# A minibinder against FagA: mutations at the interface

## The starting design

The starting design is a 65-residue minibinder that lays two helices against the FagA protein of Pseudomonadaceae.

Target sequence: MDAWRVSRITLELLLDTACDPALPWHWRSLCLDRAYRPLRVMQQQALDPARQRSLTMLLNRLATLRLEPSLSFTESAKGHPYE

Starting binder sequence: SEEAQREALKRIIRELKGILQEAISELQKELESGEAENPAAVEGLYNLIEEVEELIKEFEAAAAQ

Predicted complex (target, then binder):
């Protein structure tokens, strides 16, 4: 398998890259905007509850990254988890 | 720094190329098992391959500057 695993790895890489302090902040915006395609594939492949939970966790991470003031919180990695 | 940025871009490109090879391998397996028994997975893999190729081009262009 499969499209699920490949899409998950792709999405995780984009989210990790969006948080990479070595990169200028505009790469964060690119990575977050491009996340929608692997995300859509994961949605199509999330046929069981374990996959649905994994997808929900990644969606929450994406939403958090879109809402944070980008440079300060991402660079510091302090991480006020938004549960 | 420019050096840290360049190294980060090289690492990301390497990771994306690994993902691309894996996606192509998975697509070949889906097509070899034949038919439309998993058409959503085939479509998803085609879409992922296209997206990953575009990302590699974006990051390579950045690394060249």
């Amino acid at each position: 398998m499969d499209a699920w695993r490949v899409s998950r790895i792709t999405l995780e890489l984009l989210l990790d890259t969006a948080c990479d302090p070595a990169l200028p902040w505009h790469w964060r915006s690119l990575c977050l905007d491009r996340a929608y395609r692997p995300l859509r594939v994961m949605q199509q492949q999330a046929l069981d509850p374990a996959r649905q939970r994994s997808l929900t966790m990644l969606l929450n991470r994406l939403a958090t990254l879109r809402l944070e003031p980008s440079l300060s919180f991402t660079e510091s990695a302090k991480g006020h988890p938004y549960e | 720094s420019e050096e840290a940025q360049r190294e980060a871009l090289k690492r990301i490109i390497r990771e994306l190329k690994g993902i691309l090879q894996e996606a192509i391998s998975e697509l070949q397996k889906e097509l070899e098992s034949g038919e439309a028994e998993n058409p959503a997975a085939v479509e998803g893999l085609y879409n992922l391959i296209e997206e990953v190729e575009e990302l590699i081009k974006e990051f390579e262009a950045a690394a060249a500057q």

All structures and binding effects here are computed, not measured.

Binder helix 1 runs from target P24 and L23 past T17 and L13 to the target's N-terminus, and its R11 forms a salt bridge with target D20. Helix 2 runs back from target A3 and V6 past R34 to W27. Mutations are always in the binder, and each mutant is compared with the reference, the best design so far.

## Along both helices

Q: Binder I19, in helix 1, rests against target I9. What does I19T do?

A: Predicted binding improves, and this mutant becomes the reference. T19 contacts target T10 and L13 instead, while binder L48 gains target L11. The smaller side chain may let the helices settle differently.

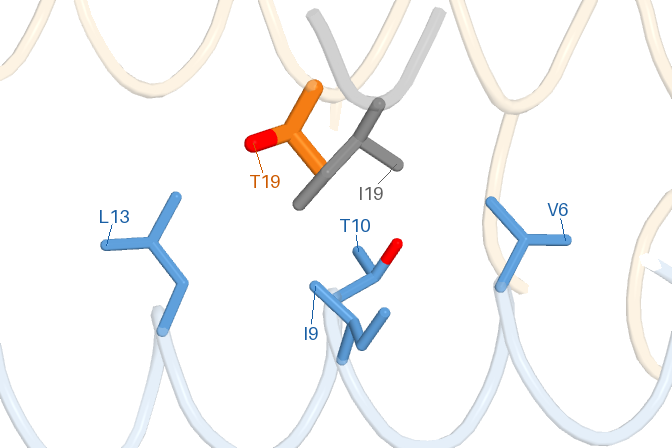
I19T with target V6, I9, T10 and L13; in close-ups, old side chains are gray, new ones orange and target residues blue. Throughout, dashed lines are the polar contacts of just the one model drawn; only those that persist from model to model count as bonds in the text.

Q: Binder Q5 lies on target P24, R11 pairs with target D20, and G44 grazes target M42. How does Q5K+R11A+G44L fare?

A: Predicted binding is greatly reduced. L44 reaches target P38, V41 and M42, but K5 only brushes target A22 and A11 has no steady contact. Losing the proline contact and the salt bridge may outweigh the added hydrophobic surface.

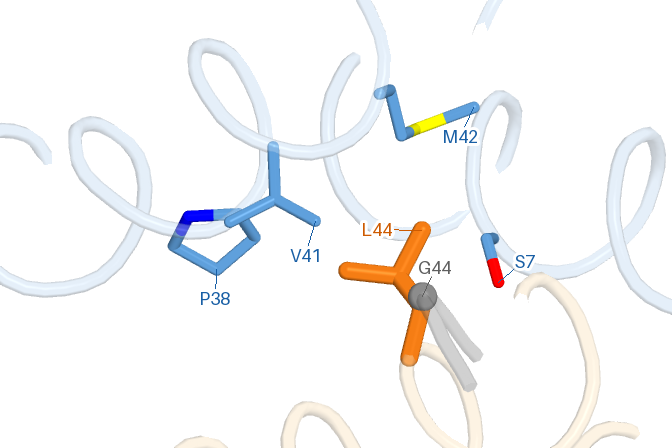
G44L with target S7, P38, V41 and M42.

Q: What if Q5, which meets target P24 from the start of helix 1, is changed alone in Q5W?

A: Predicted binding drops sharply, and the binder cannot be placed reliably. Tryptophan may be too bulky beside the target's loop.

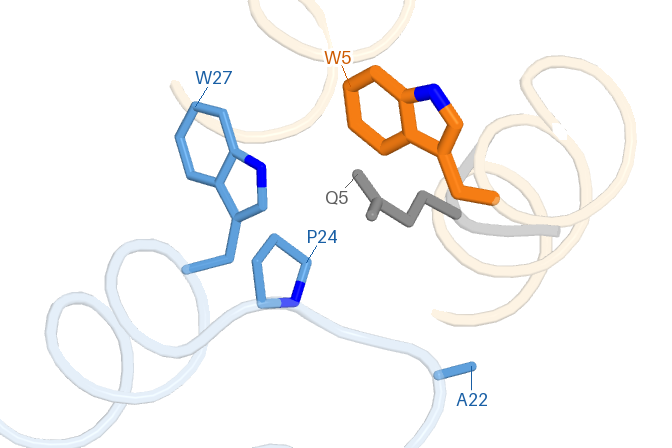
Q5W overlaid on the reference pose, with target A22, P24 and W27.

Q: Neighboring binder A4 has no steady target contact. What follows from A4L?

A: The result is a large reduction in predicted binding. L4 just grazes target A22, and helix 2 loses contacts with target L11, P38 and Q45 while helix 1 gains others. These changes do not clearly explain the loss.

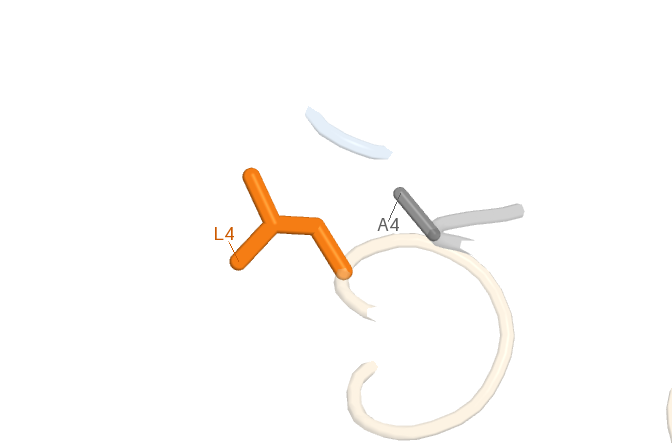
A4L, with no target residue close enough to be drawn.

## Around target R34

Q: Binder E15 brushes target L13, and loop residue N38 brushes target R51. Binder E51 lies against target R34 and P38, forming a salt bridge with the arginine. What does E15L+N38W+E51I do?

A: Predicted binding falls steeply, with no dependable pose. Three polar side chains turn hydrophobic together, so no single mutation can be blamed.

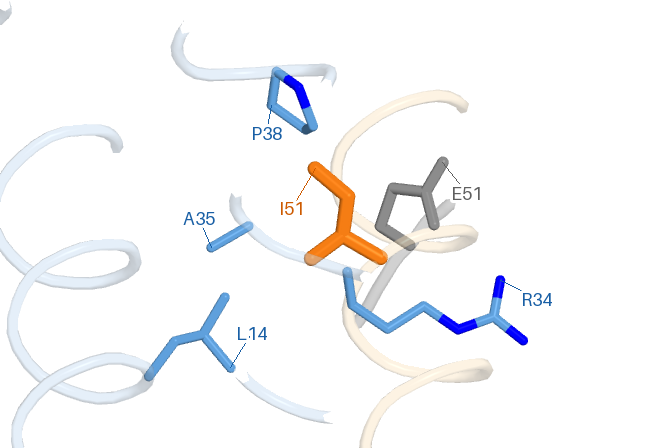
E51I overlaid on the reference pose, with target L14, R34, A35 and P38.

Q: Binder E51 pairs with target R34, which E54 touches lightly. How does E51H+E54K compare?

A: Predicted binding is much reduced. The pose shifts, H51 hydrogen-bonds to the backbone of target R34, and K54 finds no steady partner. Removing both acids and adding a positive charge near an arginine is plausibly unfavorable.

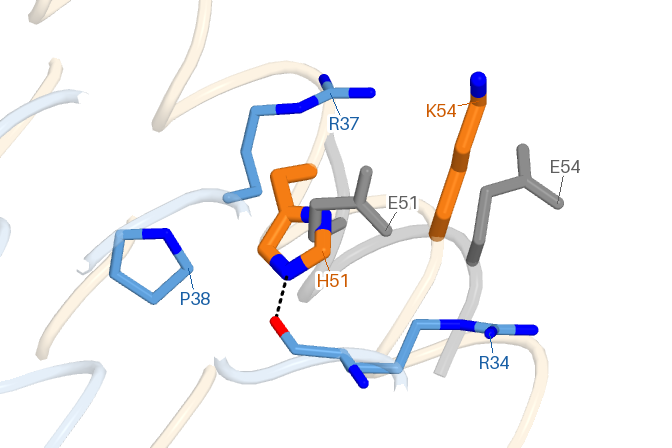
E51H+E54K with target R34, R37 and P38.

Q: In the reference, binder E58 touches target L30 and forms a salt bridge with target R34. What happens with E58Q?

A: Predicted binding is essentially unchanged, and the reference stays. Q58 keeps the contact with target L30 and hydrogen-bonds to R34, suggesting that a neutral polar group suffices.

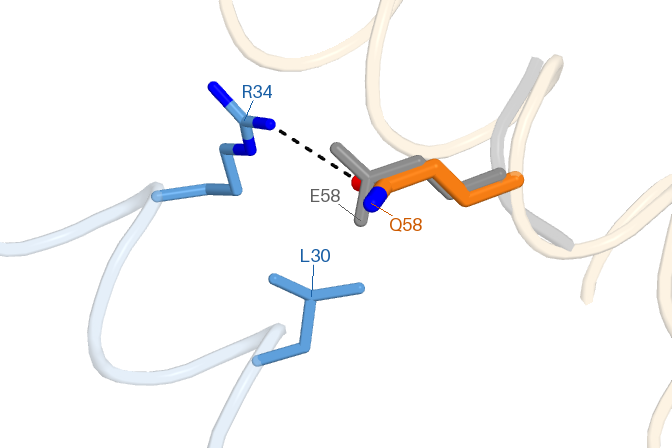
E58Q with target L30 and R34.

Q: What about E58D, which shortens the acid facing target L30 and R34?

A: Predicted binding again stays about level, so E58 is retained. D58 preserves both the packing and the salt bridge; the position appears to tolerate a shorter reach.

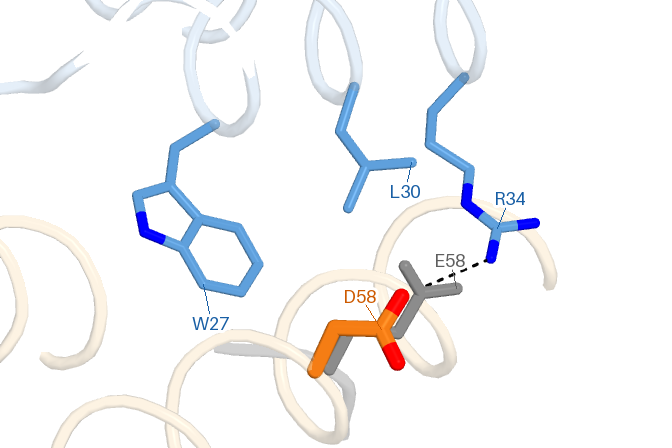
E58D with target W27, L30 and R34.

Q: Binder I12 contacts target T17 and L23, while E51 contacts target P38 and pairs with R34. What is the effect of I12V+E51I?

A: Predicted binding is improved, making this the new reference. V12 keeps target T17, I51 lies against target R34 and P38, and binder L55 gains target L14. Isoleucine may suit the proline and the arginine's nonpolar stem, though neither mutation is tested alone. The salt bridge from position 51 seems dispensable, and E51I by itself is unlikely to explain the earlier triple mutant.

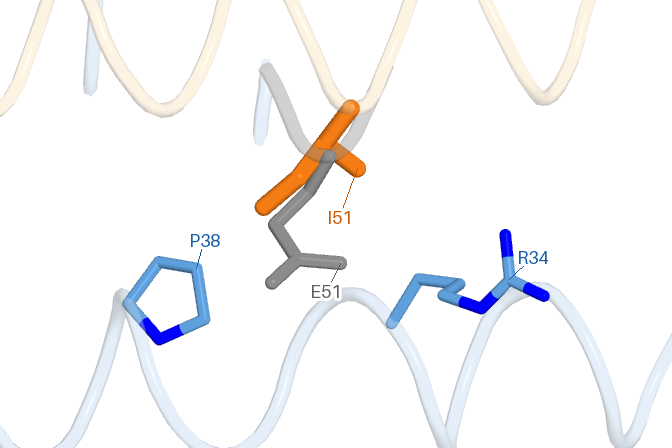
E51I with target R34 and P38.

## The target's D20–P24 loop and helical face

Q: Binder A8 sits against target A22 and L23, R11 pairs with target D20, and V52 grazes target T10. What does A8R+R11K+V52L do?

A: Predicted binding is reduced. R8 takes over the salt bridge but loses target L23, K11 makes no steady contact, and L52 presses on target T10. The relocated bridge may be a poor substitute for the original arrangement.

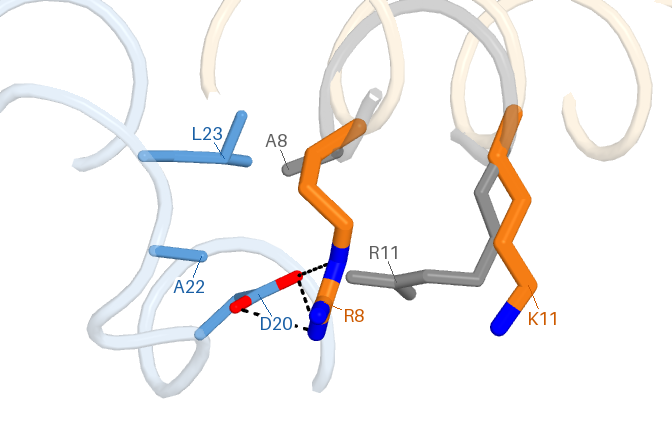
A8R+R11K with target D20, A22 and L23.

Q: In helix 2, L48 covers target S7, T10 and L11, and L55 covers target L14, L30 and R34. How does L48S+L55K fare?

A: Predicted binding suffers a large reduction, and no reliable pose emerges. The pair probably strips out central hydrophobic packing while bringing a positive charge near target R34.

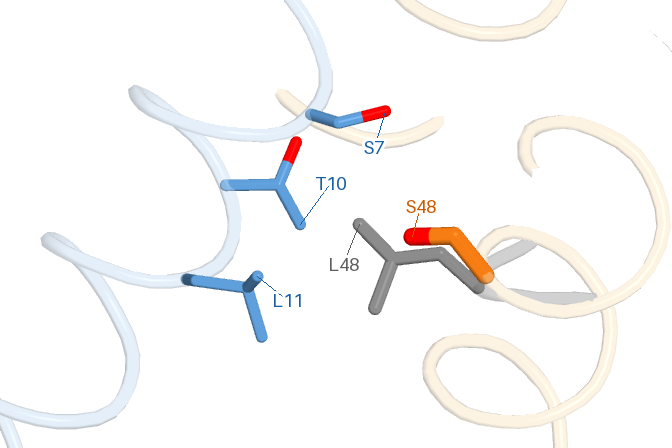
L48S overlaid on the reference pose, with target S7, T10 and L11.

Q: Binder T19 nestles against target T10 and L13, and E54 grazes target R34. What follows from T19D+E54Y?

A: Predicted binding is far lower, and the binder's placement is uncertain. Burying a charged aspartate beside leucine is likely costly, but the loss of E54 could also contribute.

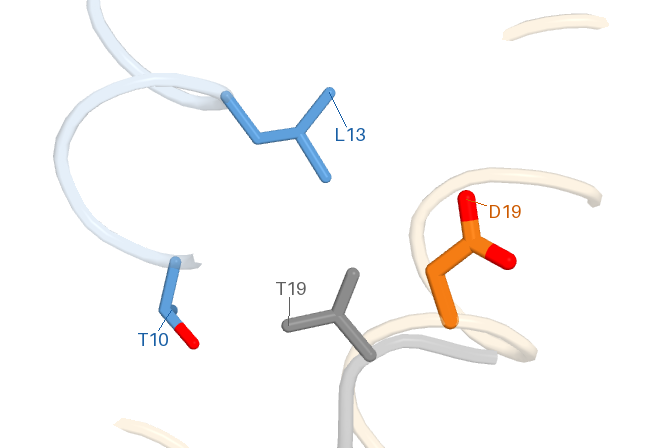
T19D overlaid on the reference pose, with target T10 and L13.

Q: Binder Q5 meets target P24, and A8 meets target A22 and L23. What does Q5T+A8Y do?

A: It greatly reduces predicted binding. T5 keeps target P24, and Y8 keeps the alanine's contacts while hydrogen-bonding to target D20. However, binder R11 loses its salt bridge, perhaps crowded out by the tyrosine.

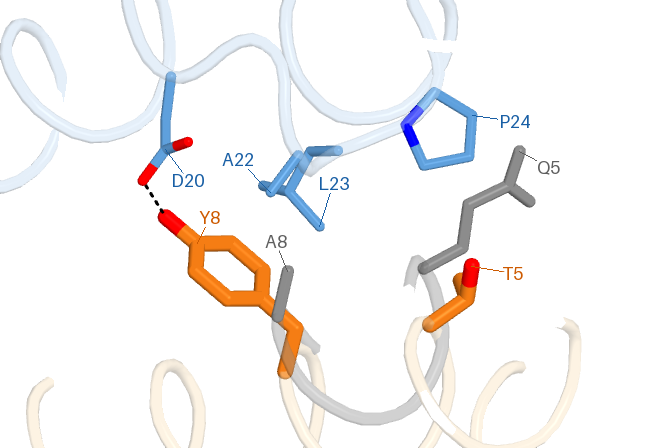
Q5T+A8Y with target D20, A22, L23 and P24.

Q: Binder L48 contacts target S7, T10 and L11; L55 contacts target L14, L30 and R34; and E54 brushes that arginine. How does L48R+E54S+L55R compare?

A: Predicted binding is severely reduced, leaving no trustworthy pose. As with serine and lysine at the two leucine positions, polar groups probably fit poorly on this largely nonpolar surface.

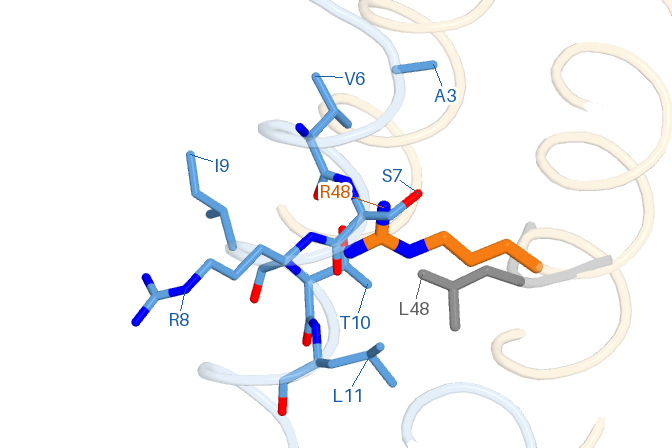
L48R overlaid on the reference pose, with target residues including S7, T10 and L11.

## Toward the target's N-terminus

Q: Binder E26 lies against target D2 and V6, and N38 lightly touches target R51. What happens with E26A+N38S?

A: Predicted binding is about the same, so neither mutation is kept. A26 only skims target M1, A3 and V6, and S38 has no steady contact. Binder E22 now meets target V6, which may compensate.

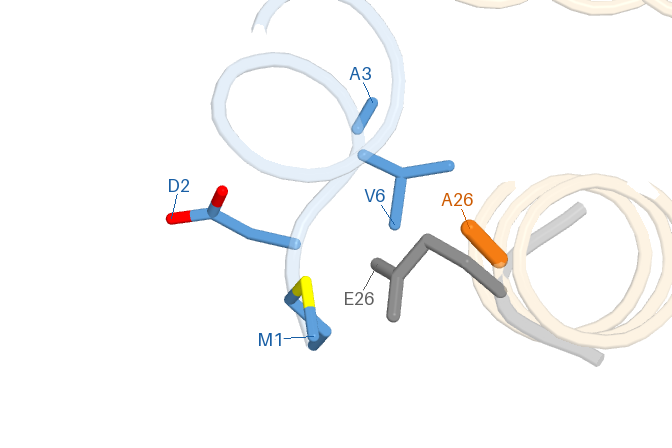
E26A with target M1, D2, A3 and V6.

Q: Binder T19 contacts target T10 and L13, while loop residue E35 has no steady partner. What does T19I+E35K do?

A: Predicted binding is reduced. I19 touches target I9 and L13, both it and binder L48 lose target T10, and K35 makes no steady contact. This fits the first mutant's suggestion that threonine seats better here, although E35K may play a part.

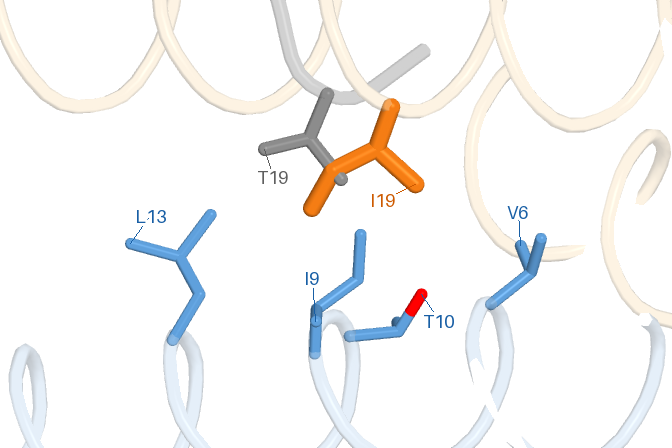
T19I with target V6, I9, T10 and L13.

Q: Binder A23 grazes target V6, and neither K29 nor E50 has a steady target contact. How does A23L+K29R+E50D fare?

A: Predicted binding improves, and this mutant becomes the reference. Binder L23 rests on target V6, R29 brushes target M1, D50 stays uninvolved, and E26 gains a hydrogen bond to the backbone of target A3. Leucine filling space beside the valine is a plausible cause, though no mutant isolates it.

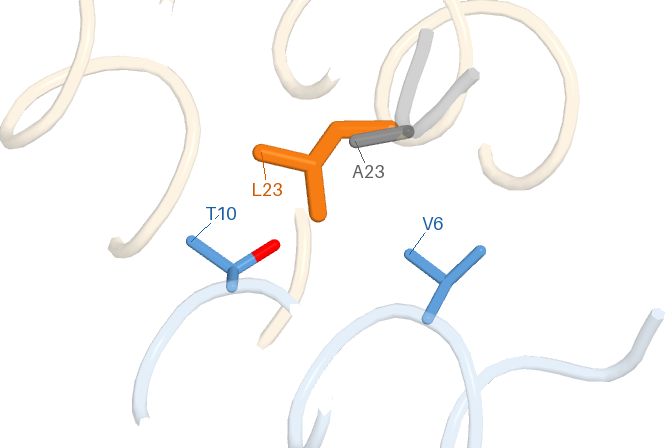
A23L with target V6 and T10.

## The whole interface

The best design overall carries I12V+I19T+A23L+K29R+E50D+E51I. Its predicted binding is greatly improved over the start, and its interface is modelled with confidence.

Final binder sequence: SEEAQREALKRVIRELKGTLQELISELQRELESGEAENPAAVEGLYNLIDIVEELIKEFEAAAAQ

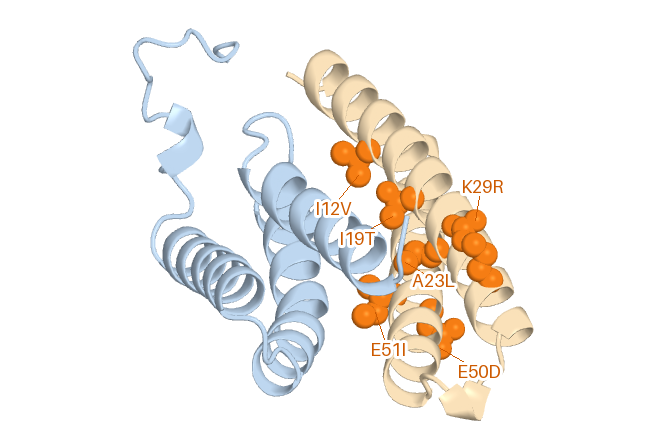
The final complex, with the target pale blue, the binder pale orange and side chains that differ from the start as orange spheres.

The predictions favor a hydrophobic stripe on binder helix 2: L48 against target S7, L11 and P38, I51 against target R34, and L55 against target L14 and L30. Binder F59 and A62 continue it to target W27, though neither is varied. On helix 1, they favor modest side chains at 12 and 19, with valine on target T17 and threonine on target T10, and leucine at 23 on target V6.

Near the target's loop, the predictions favor keeping binder A4 and A8 small, Q5 on target P24, and R11 paired with target D20. Near target R34, they favor keeping binder E54, which forms a salt bridge in the final model, while position 58 accepts glutamate, aspartate or glutamine.

They disfavor bulk at the start of helix 1 and, judging from combined mutations, charge at 19, polar replacements for L48 and L55, and positive side chains facing target R34.